# Mutating an antibody Fv against an HTH LytTR-type domain-containing protein

The target, from Halalkalibacterium halodurans: MKIPAVDSKGNVTLIDHEDILYIVTKIEKVYIHTADEACTPVRTLKEFESLLAQYGFERLDKSNVTNIGQIKYFDRRRRVAYFDKDKKGKWVGVSRRNMQKIRDQWFY

The starting Fv, with each chain numbered sequentially: VH: QVQLVQSGAEVKKPGSSVKVSCKASGGITGYLLYSWVRQAPGQGLEWMGGIFNRLGIPNYAQKFQGRVTITADESSAYMELSSLRSEDTAVYYCATMNLFSPESDILYWGQGTLVTVSS VL: DIQMTQSPSTLSASVGDRVTITCRASQNIGNDLAWYQQKPGKAPNLLIYKISRLQTGVPSRFSGSGSGTEFTLTISSLQPDDLATYYCQQFDFTTTFGQGTKVEVK

A model of the two together, with the target as the first chain:
């Protein structure tokens, strides 16, 4: 699925859902995060939750919709999911109610 | 599944303008990326520009900047080429991608519109 | 801007031959590379997208490979119906085509 968005330079770009790490609401704005970019889409977080559910995206707290297949490591103490095993890159928060969505392989 | 129908062939004089239309139908999402591609006789495919219908902001190939205008509405796109020259004689194609769709890796093509520029 | 260079420009082969067409990008383009077949008087038809994914209805003798800046379309056993011009395409919001490779059947 191709998702149109505006990149940090103001250009229209097409994002493949496979490249999305997570989608977040921050200060009433929606951002799509890939490994290297944060882009502004034309749809809401709730709409993305519905559209991307078929591809394994799930809400991990009230402010994100996360590509579960892209998670590499989970920090239990901080309740954050990382998309790199080195824990140096992008991350999302996980609410206590959504902890059942966390897989055992991500603790190692 | 998506079908594109373009306006008919045109014969134009040098210095004039042409406007080609393209209408999308079928399984469209209302979120369409339109592209305009031309092909001169015996030549390759040349991208002219495109537009995402929901933002209305076009992007043009540098070669055509200043001569091409691309606009779109919900189900149609338009390409206008001004200051026509004989080398602008070509078949003009519209193509579209149905965004927010499992099929959004597929580009659907119109039938082409022949524009002939001659004195 | 990205430039796409195809080789060869023209290719002549016999029925049953293995045919290879190469496309080179001026910079890394990721995986949004497509191959098109165009027959005279017709719009281009999509063969392959995402480097190696075969479009529905395309014969299995067509395959795509490559990464980064170098990509290949292969026809494992050329058929008379494969007489056409083939284009590689880099696709984002902007689009760039290779100059085309004309395949003639001997």
């Amino acid at each position: 699925m191709k998702i149109p968005a505006v990149d940090s330079k103001g250009n229209v770009t097409l994002i493949d859902h496979e490249d999305i790490l997570y989608i977040v609401t921050k200060i009433e704005k929606v951002y799509i995060h890939t490994a290297d970019e944060a882009c502004t889409p034309v749809r809401t977080l709730k709409e993305f939750e519905s559209l991307l559910a078929q591809y394994g995206f799930e809400r991990l707290d009230k402010s994100n919709v996360t590509n579960i297949g892209q998670i590499k490591y989970f920090d239990r103490r901080r309740r954050v999911a990382y998309f790199d095993k080195d824990k140096k890159g992008k991350w999302v928060g996980v609410s206590r109610r959504n902890m059942q969505k966390i897989r055992d392989q991500w603790f190692y | 599944q998506v079908q594109l129908v373009q306006s008919g062939a045109e014969v134009k004089k040098p210095g004039s303008s042409v406007k080609v239309s393209c209408k999308a139908s079928g399984g469209i999402t209302g979120y369409l990326l339109y592209s305009w591609v031309r092909q001169a006789p015996g030549q390759g495919l040349e991208w002219m520009g495109g537009i995402f219908n929901r933002l209305g902001i076009p992007n043009y190939a540098q070669k055509f900047q200043g001569r091409v205008t691309i606009t779109a509405d919900e189900s149609s796109a338009y390409m206008e080429l001004s200051s026509l020259r004989s080398e602008d004689t070509a078949v003009y194609y519209c193509a579209t991608m149905n965004l927010f769709s499992p099929e959004s890796d597929i580009l659907y093509w119109g039938q082409g519109t022949l524009v002939t520029v001659s004195s | 801007d990205i430039q796409m260079t195809q080789s060869p420009s023209t290719l002549s082969a016999s029925v049953g031959d293995r045919v290879t067409i190469t496309c080179r990008a001026s910079q890394n383009i990721g995986n949004d590379l497509a191959w098109y077949q165009q027959k005279p008087g017709k719009a281009p038809n999509l063969l392959i997208y995402k480097i190696s994914r075969l479009q529905t209805g395309v014969p299995s003798r067509f395959s795509g490979s490559g990464s980064g800046t170098e990509f290949t379309l292969t026809i494992s056993s050329l058929q008379p119906d494969d007489l056409a011009t083939y284009y590689c395409q880099q696709f984002d919001f902007t689009t760039t085509f290779g100059q085309g490779t004309k395949v003639e059947v001997k």

All structures and binding outcomes here are computed predictions, not measurements.

## Round 1: heavy Y to D at position 31, L to F at 55 and S to A at 104; light D to R at 92

With these mutations, predicted affinity falls sharply from that of the parent, the best design so far. In the parent, heavy Y31 and L55 rest against target V42, Y31 also meets target R43, and heavy S104 hydrogen-bonds to the target K2 backbone. Light D92 only grazes the target. The lost ring and hydroxyl may both matter, but the variant has no reliable pose to inspect.

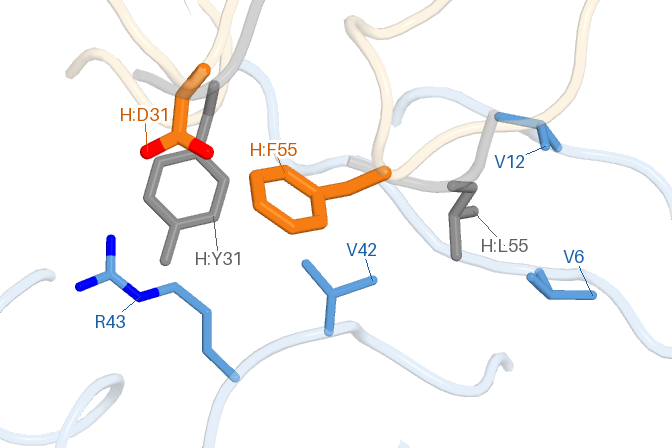
Heavy F55 and D31, overlaid on the parent's pose near target V42 and R43, with old side chains gray, new ones orange and target residues blue. These views use one predicted model apiece and draw its polar contacts as dashes; some don't hold up in repeat predictions, and the text doesn't count them.

## Round 2: heavy L to I at position 99, P to E at 102 and S to A at 104

From what the model says, this set likely diminishes binding greatly. Heavy L99 lies against target P4 and L14, where isoleucine's earlier branching may fit poorly. Alanine again removes the hydroxyl at heavy 104, and replacing heavy P102, which has little target contact, could loosen CDR-H3.

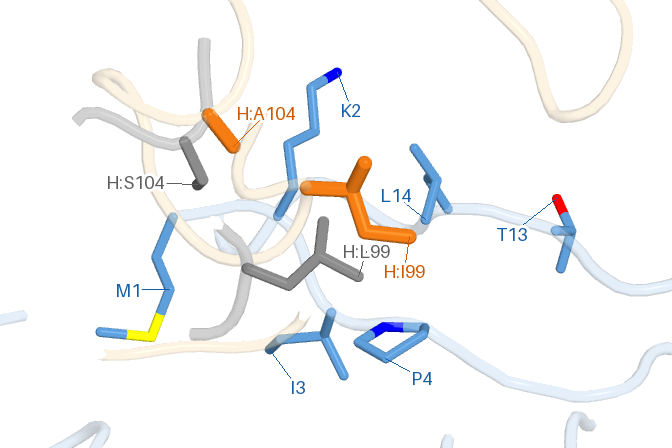
Heavy I99 and A104, overlaid on the parent's pose near target K2, P4 and L14.

## Round 3: heavy S to G at position 101 and S to Y at 104

Here is what this pair does: it lowers predicted affinity steeply. Heavy S104 sits against target M1 and K2, where tyrosine may be too large to keep the hydrogen bond. Heavy S101 only brushes those residues, though glycine could make the loop floppier.

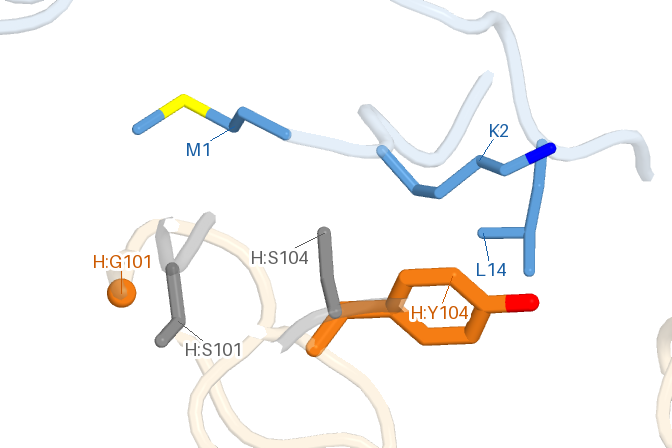
Heavy Y104 and G101 with target M1, K2 and L14.

## Round 4: heavy L to F at position 55; light F to G at 93

With these two mutations, modelled affinity drops a long way. Glycine removes the light F93 ring that covers target V12, while heavy F55 brings extra bulk to the contact with target V42. Either could disturb the hydrophobic fit.

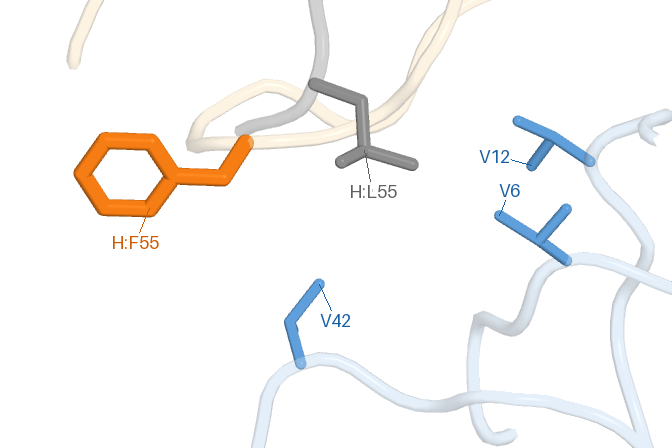
Heavy F55 with target V6, V12 and V42.

## Round 5: heavy L to I at positions 33 and 55 and S to L at 104; light D to P at 32

The model suggests that this combination greatly weakens binding. Target K2 stands to lose both its salt bridge with light D32 and its hydrogen bond with heavy S104. The isoleucines also reshape the heavy-chain contacts with target L14 and V42.

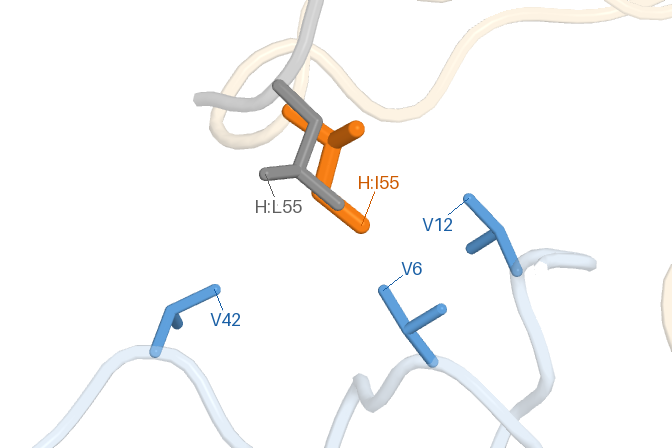
Heavy I55, overlaid on the parent's pose near target V6, V12 and V42.

## Round 6: heavy D to L at position 105; light D to P at 32

This pair lowers predicted affinity sharply. Both aspartates form salt bridges with target K2, although both also lie near the negative target D16. Losing the bridges plausibly outweighs any relief from repulsion, and proline may distort CDR-L1.

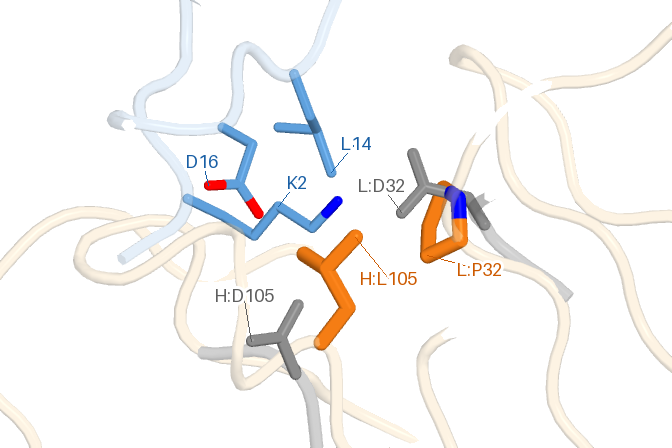
Heavy L105 and light P32, overlaid on the parent's pose near target K2 and D16.

## Round 7: heavy L to R at position 99 and S to R at 101

With two new arginines, computed affinity falls heavily. One replaces the leucine against nonpolar target P4 and L14, and the other adds positive charge near target K2. Burying a charge and crowding like charges are both plausible costs.

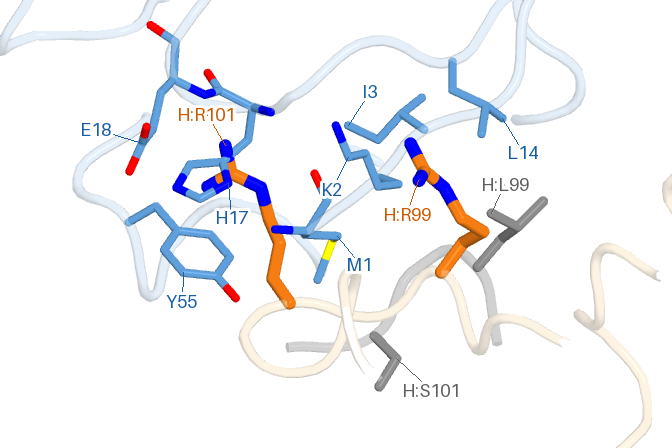
Heavy R99 and R101, overlaid on the parent's pose near target M1, K2 and L14.

## Round 8: heavy F to E at position 100, S to A at 101 and P to I at 102; light D to E at 32

According to the model, these mutations likely diminish binding severely. Heavy F100 contacts target I3, P4, V42, R43 and F48, a largely nonpolar site that probably suits glutamate poorly. The other mutations alter two marginal contacts and lengthen an acid paired with target K2.

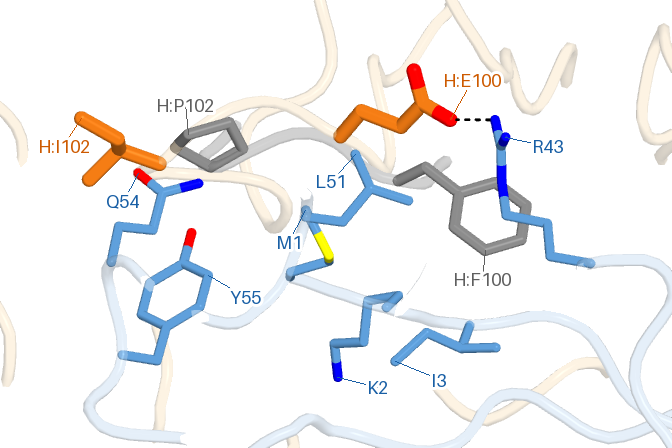
Heavy E100 and I102 with target I3, R43, L51 and Y55.

## Round 9: heavy F to Y at position 100, S to V at 101 and L to M at 107

Here is what this trio does: it raises predicted affinity, and the variant becomes the parent. Heavy Y100 keeps the backbone hydrogen bond to target K2 and the packing against target I3, P4, R43 and F48. Target V42 loses contact with heavy positions 100 and 31, while heavy L55 gains target V12.

Heavy V101 still only skims the target, and heavy M107 has no lasting contact. Tyrosine preserves the aromatic fit, but the contacts do not clearly explain the gain.

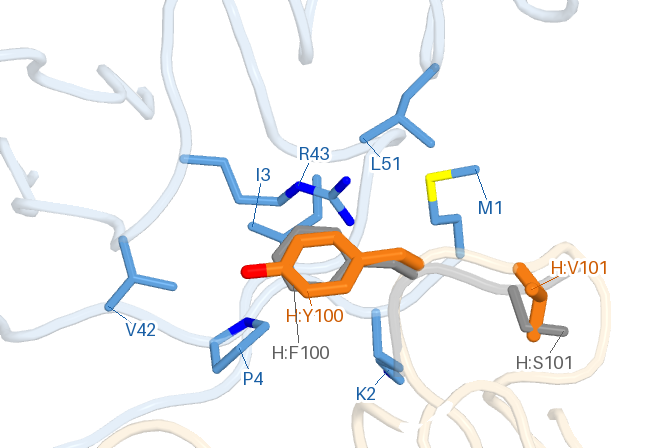
Heavy Y100 and V101 with target K2, I3, P4 and R43.

## Round 10: heavy L to V at position 33 and F to H at 52; light F to Y at 93

With these mutations, predicted affinity falls far below the new parent's. Heavy F52 covers target P4, and light F93 lies against target V12 and T13, so more polar rings may suit these spots less well. Valine shortens heavy L33, already only just reaching target L14.

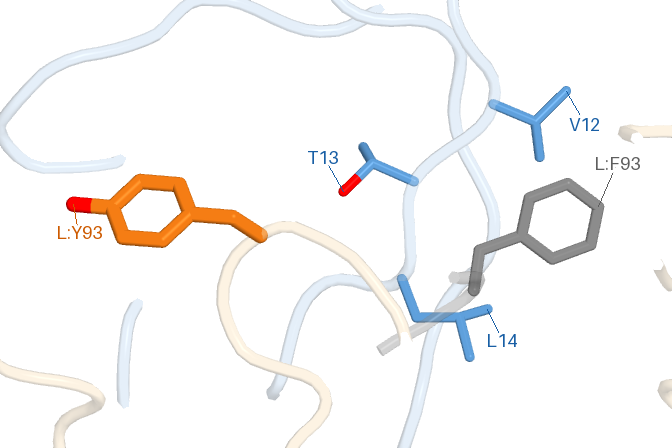
Light Y93, overlaid on the parent's pose near target V12, T13 and L14.

## Round 11: heavy L to F at position 55, L to K at 99 and D to E at 105; light F to M at 93

From what the model says, this set likely weakens binding drastically. Heavy K99, like arginine before it, brings charge to target P4 and L14. Heavy E105 lengthens a partner of target K2, and the other two mutations reshape the packing around target V12.

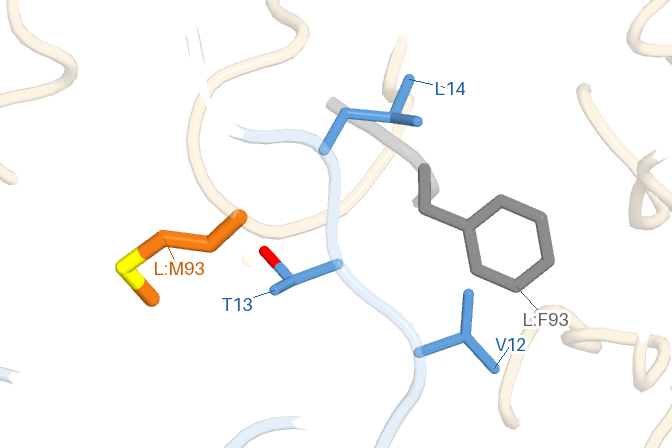
Light M93, overlaid on the parent's pose near target V12, T13 and L14.

## Round 12: heavy L to E at position 55 and Y to F at 100

This pair lowers modelled affinity greatly. Glutamate replaces a leucine touching target V12 and V42, and phenylalanine removes a hydroxyl from the ring beside target R43. The starting design binds in the model with heavy F100, so that reversion is an unconvincing explanation by itself. The cause remains unresolved.

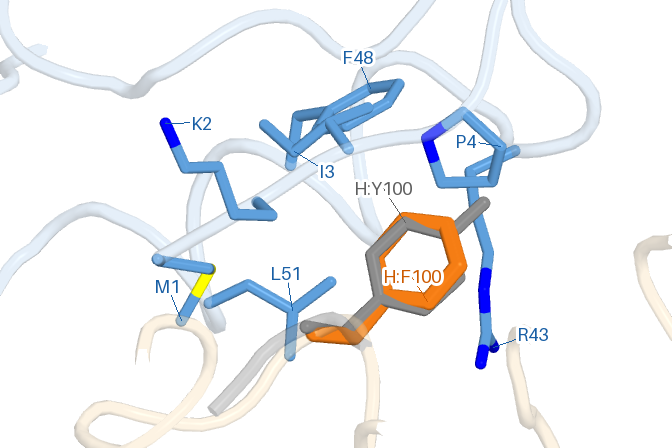
Heavy F100 with target I3, P4, R43 and F48.

## Round 13: heavy Y to F at position 31 and V to E at 101; light F to Y at 93

With these three mutations, expected affinity drops steeply. Heavy Y31 loses its hydroxyl near target R43, light F93 gains one near target V12, and a charge enters CDR-H3. Light Y93 has now appeared in two much weaker predictions, but never alone.

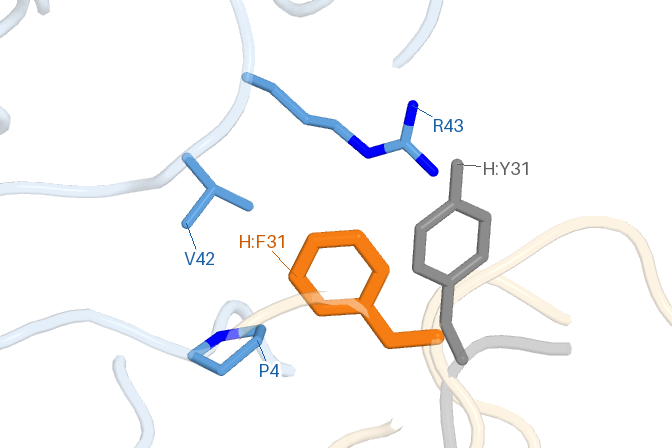
Heavy F31 with target P4, V42 and R43.

## Round 14: heavy L to F at position 32, N to R at 53, Y to G at 100 and I to V at 106

The model indicates that this set likely diminishes binding greatly. Of the four parent residues, only heavy Y100 steadily contacts the target. Losing its ring from target I3, P4, R43 and F48 is the likeliest cost, although the others could alter loop shape.

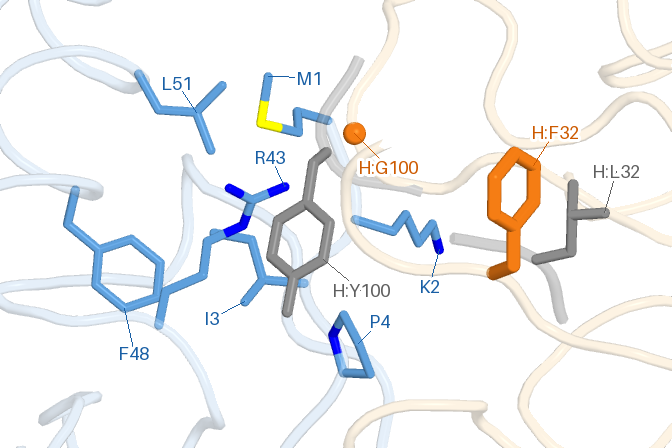
Heavy G100 and F32 with target I3, P4, R43 and F48.

## Round 15: heavy L to Q at position 99 and Y to R at 100

Here is what this pair does: it cuts predicted affinity sharply. The two side chains covering target I3, P4 and L14 become much more polar, and heavy R100 may also repel target R43.

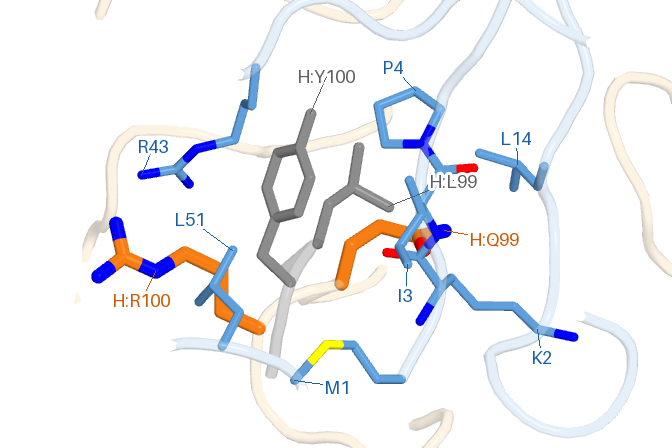
Heavy R100 and Q99, overlaid on the parent's pose near target P4, L14 and R43.

## Round 16: heavy I to N at position 28, L to E at 55, I to L at 57 and P to K at 58

With these mutations, predicted affinity rises, and all four pass into the next parent. Heavy E55 gives up target V12 but keeps V42 and forms a salt bridge with R43. Heavy L57 retains target V12 and adds P4, heavy K58 grazes V12, and heavy N28 makes no steady contact. Light D92 now hydrogen-bonds to target T13 and the L14 backbone.

The same glutamate accompanies a large predicted loss in round 12. Its value may therefore depend on heavy Y100 or on the altered CDR-H2 around it.

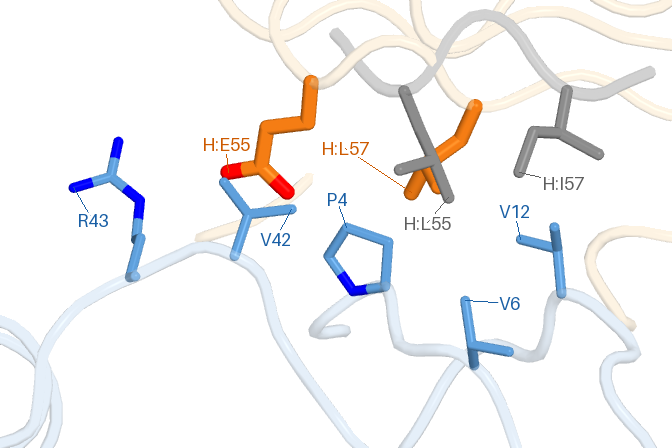
Heavy E55 and L57 with target P4, V12, V42 and R43.

## Round 17: heavy R to A at position 54 and M to I at 97

From what the model says, this pair likely enhances binding, and it is kept. Heavy position 97 trades a faint contact with target K2 for one with L14, while light F91 shifts from L14 to K2. Heavy position 54 has no steady contact before or after. Subtle repacking may help, but the contacts leave the gain largely unexplained.

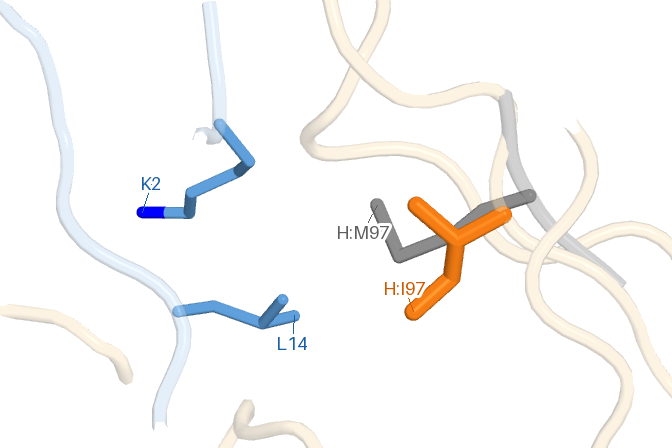
Heavy I97 with target K2 and L14.

## The final design and what the target wants

The best design combines the heavy-chain mutations of rounds 9, 16 and 17. It is predicted to bind far better than the start, with a confidently modelled interface.

Its sequences are: VH: QVQLVQSGAEVKKPGSSVKVSCKASGGNTGYLLYSWVRQAPGQGLEWMGGIFNAEGLKNYAQKFQGRVTITADESSAYMELSSLRSEDTAVYYCATINLYVPESDIMYWGQGTLVTVSS VL: DIQMTQSPSTLSASVGDRVTITCRASQNIGNDLAWYQQKPGKAPNLLIYKISRLQTGVPSRFSGSGSGTEFTLTISSLQPDDLATYYCQQFDFTTTFGQGTKVEVK

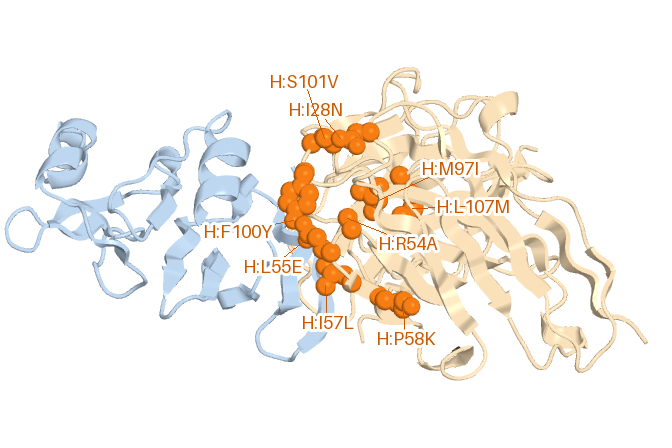
The final complex, with the target pale blue, the binder pale orange and the side chains that differ from the start as orange spheres.

The predictions favor an aromatic ring at heavy 100. In the final model, its tyrosine packs against target I3, P4, R43 and L51, hydrogen-bonds to R43 and pairs backbone to backbone with K2. Around it, they favor hydrophobic cover for target P4, V12 and L14, supplied by heavy L33, F52, L57 and L99 and light F93.

The favored polar partners are specific. Target K2 takes salt bridges from heavy D105 and light D32 and a backbone hydrogen bond from the small heavy S104, with light F91 packed alongside. Light K50 pairs with target D16 and E18, and light D92 hydrogen-bonds to target T13 and L14. Given suitable neighbors, heavy E55 pairs with target R43.

The predictions disfavor variants with charge or glycine at heavy 100, polar residues at heavy 99, or replacements for heavy S104, light F93 or the aspartates beside target K2. Since every round changes several residues, these preferences are inferred from combinations, and no single mutation is shown to be decisive.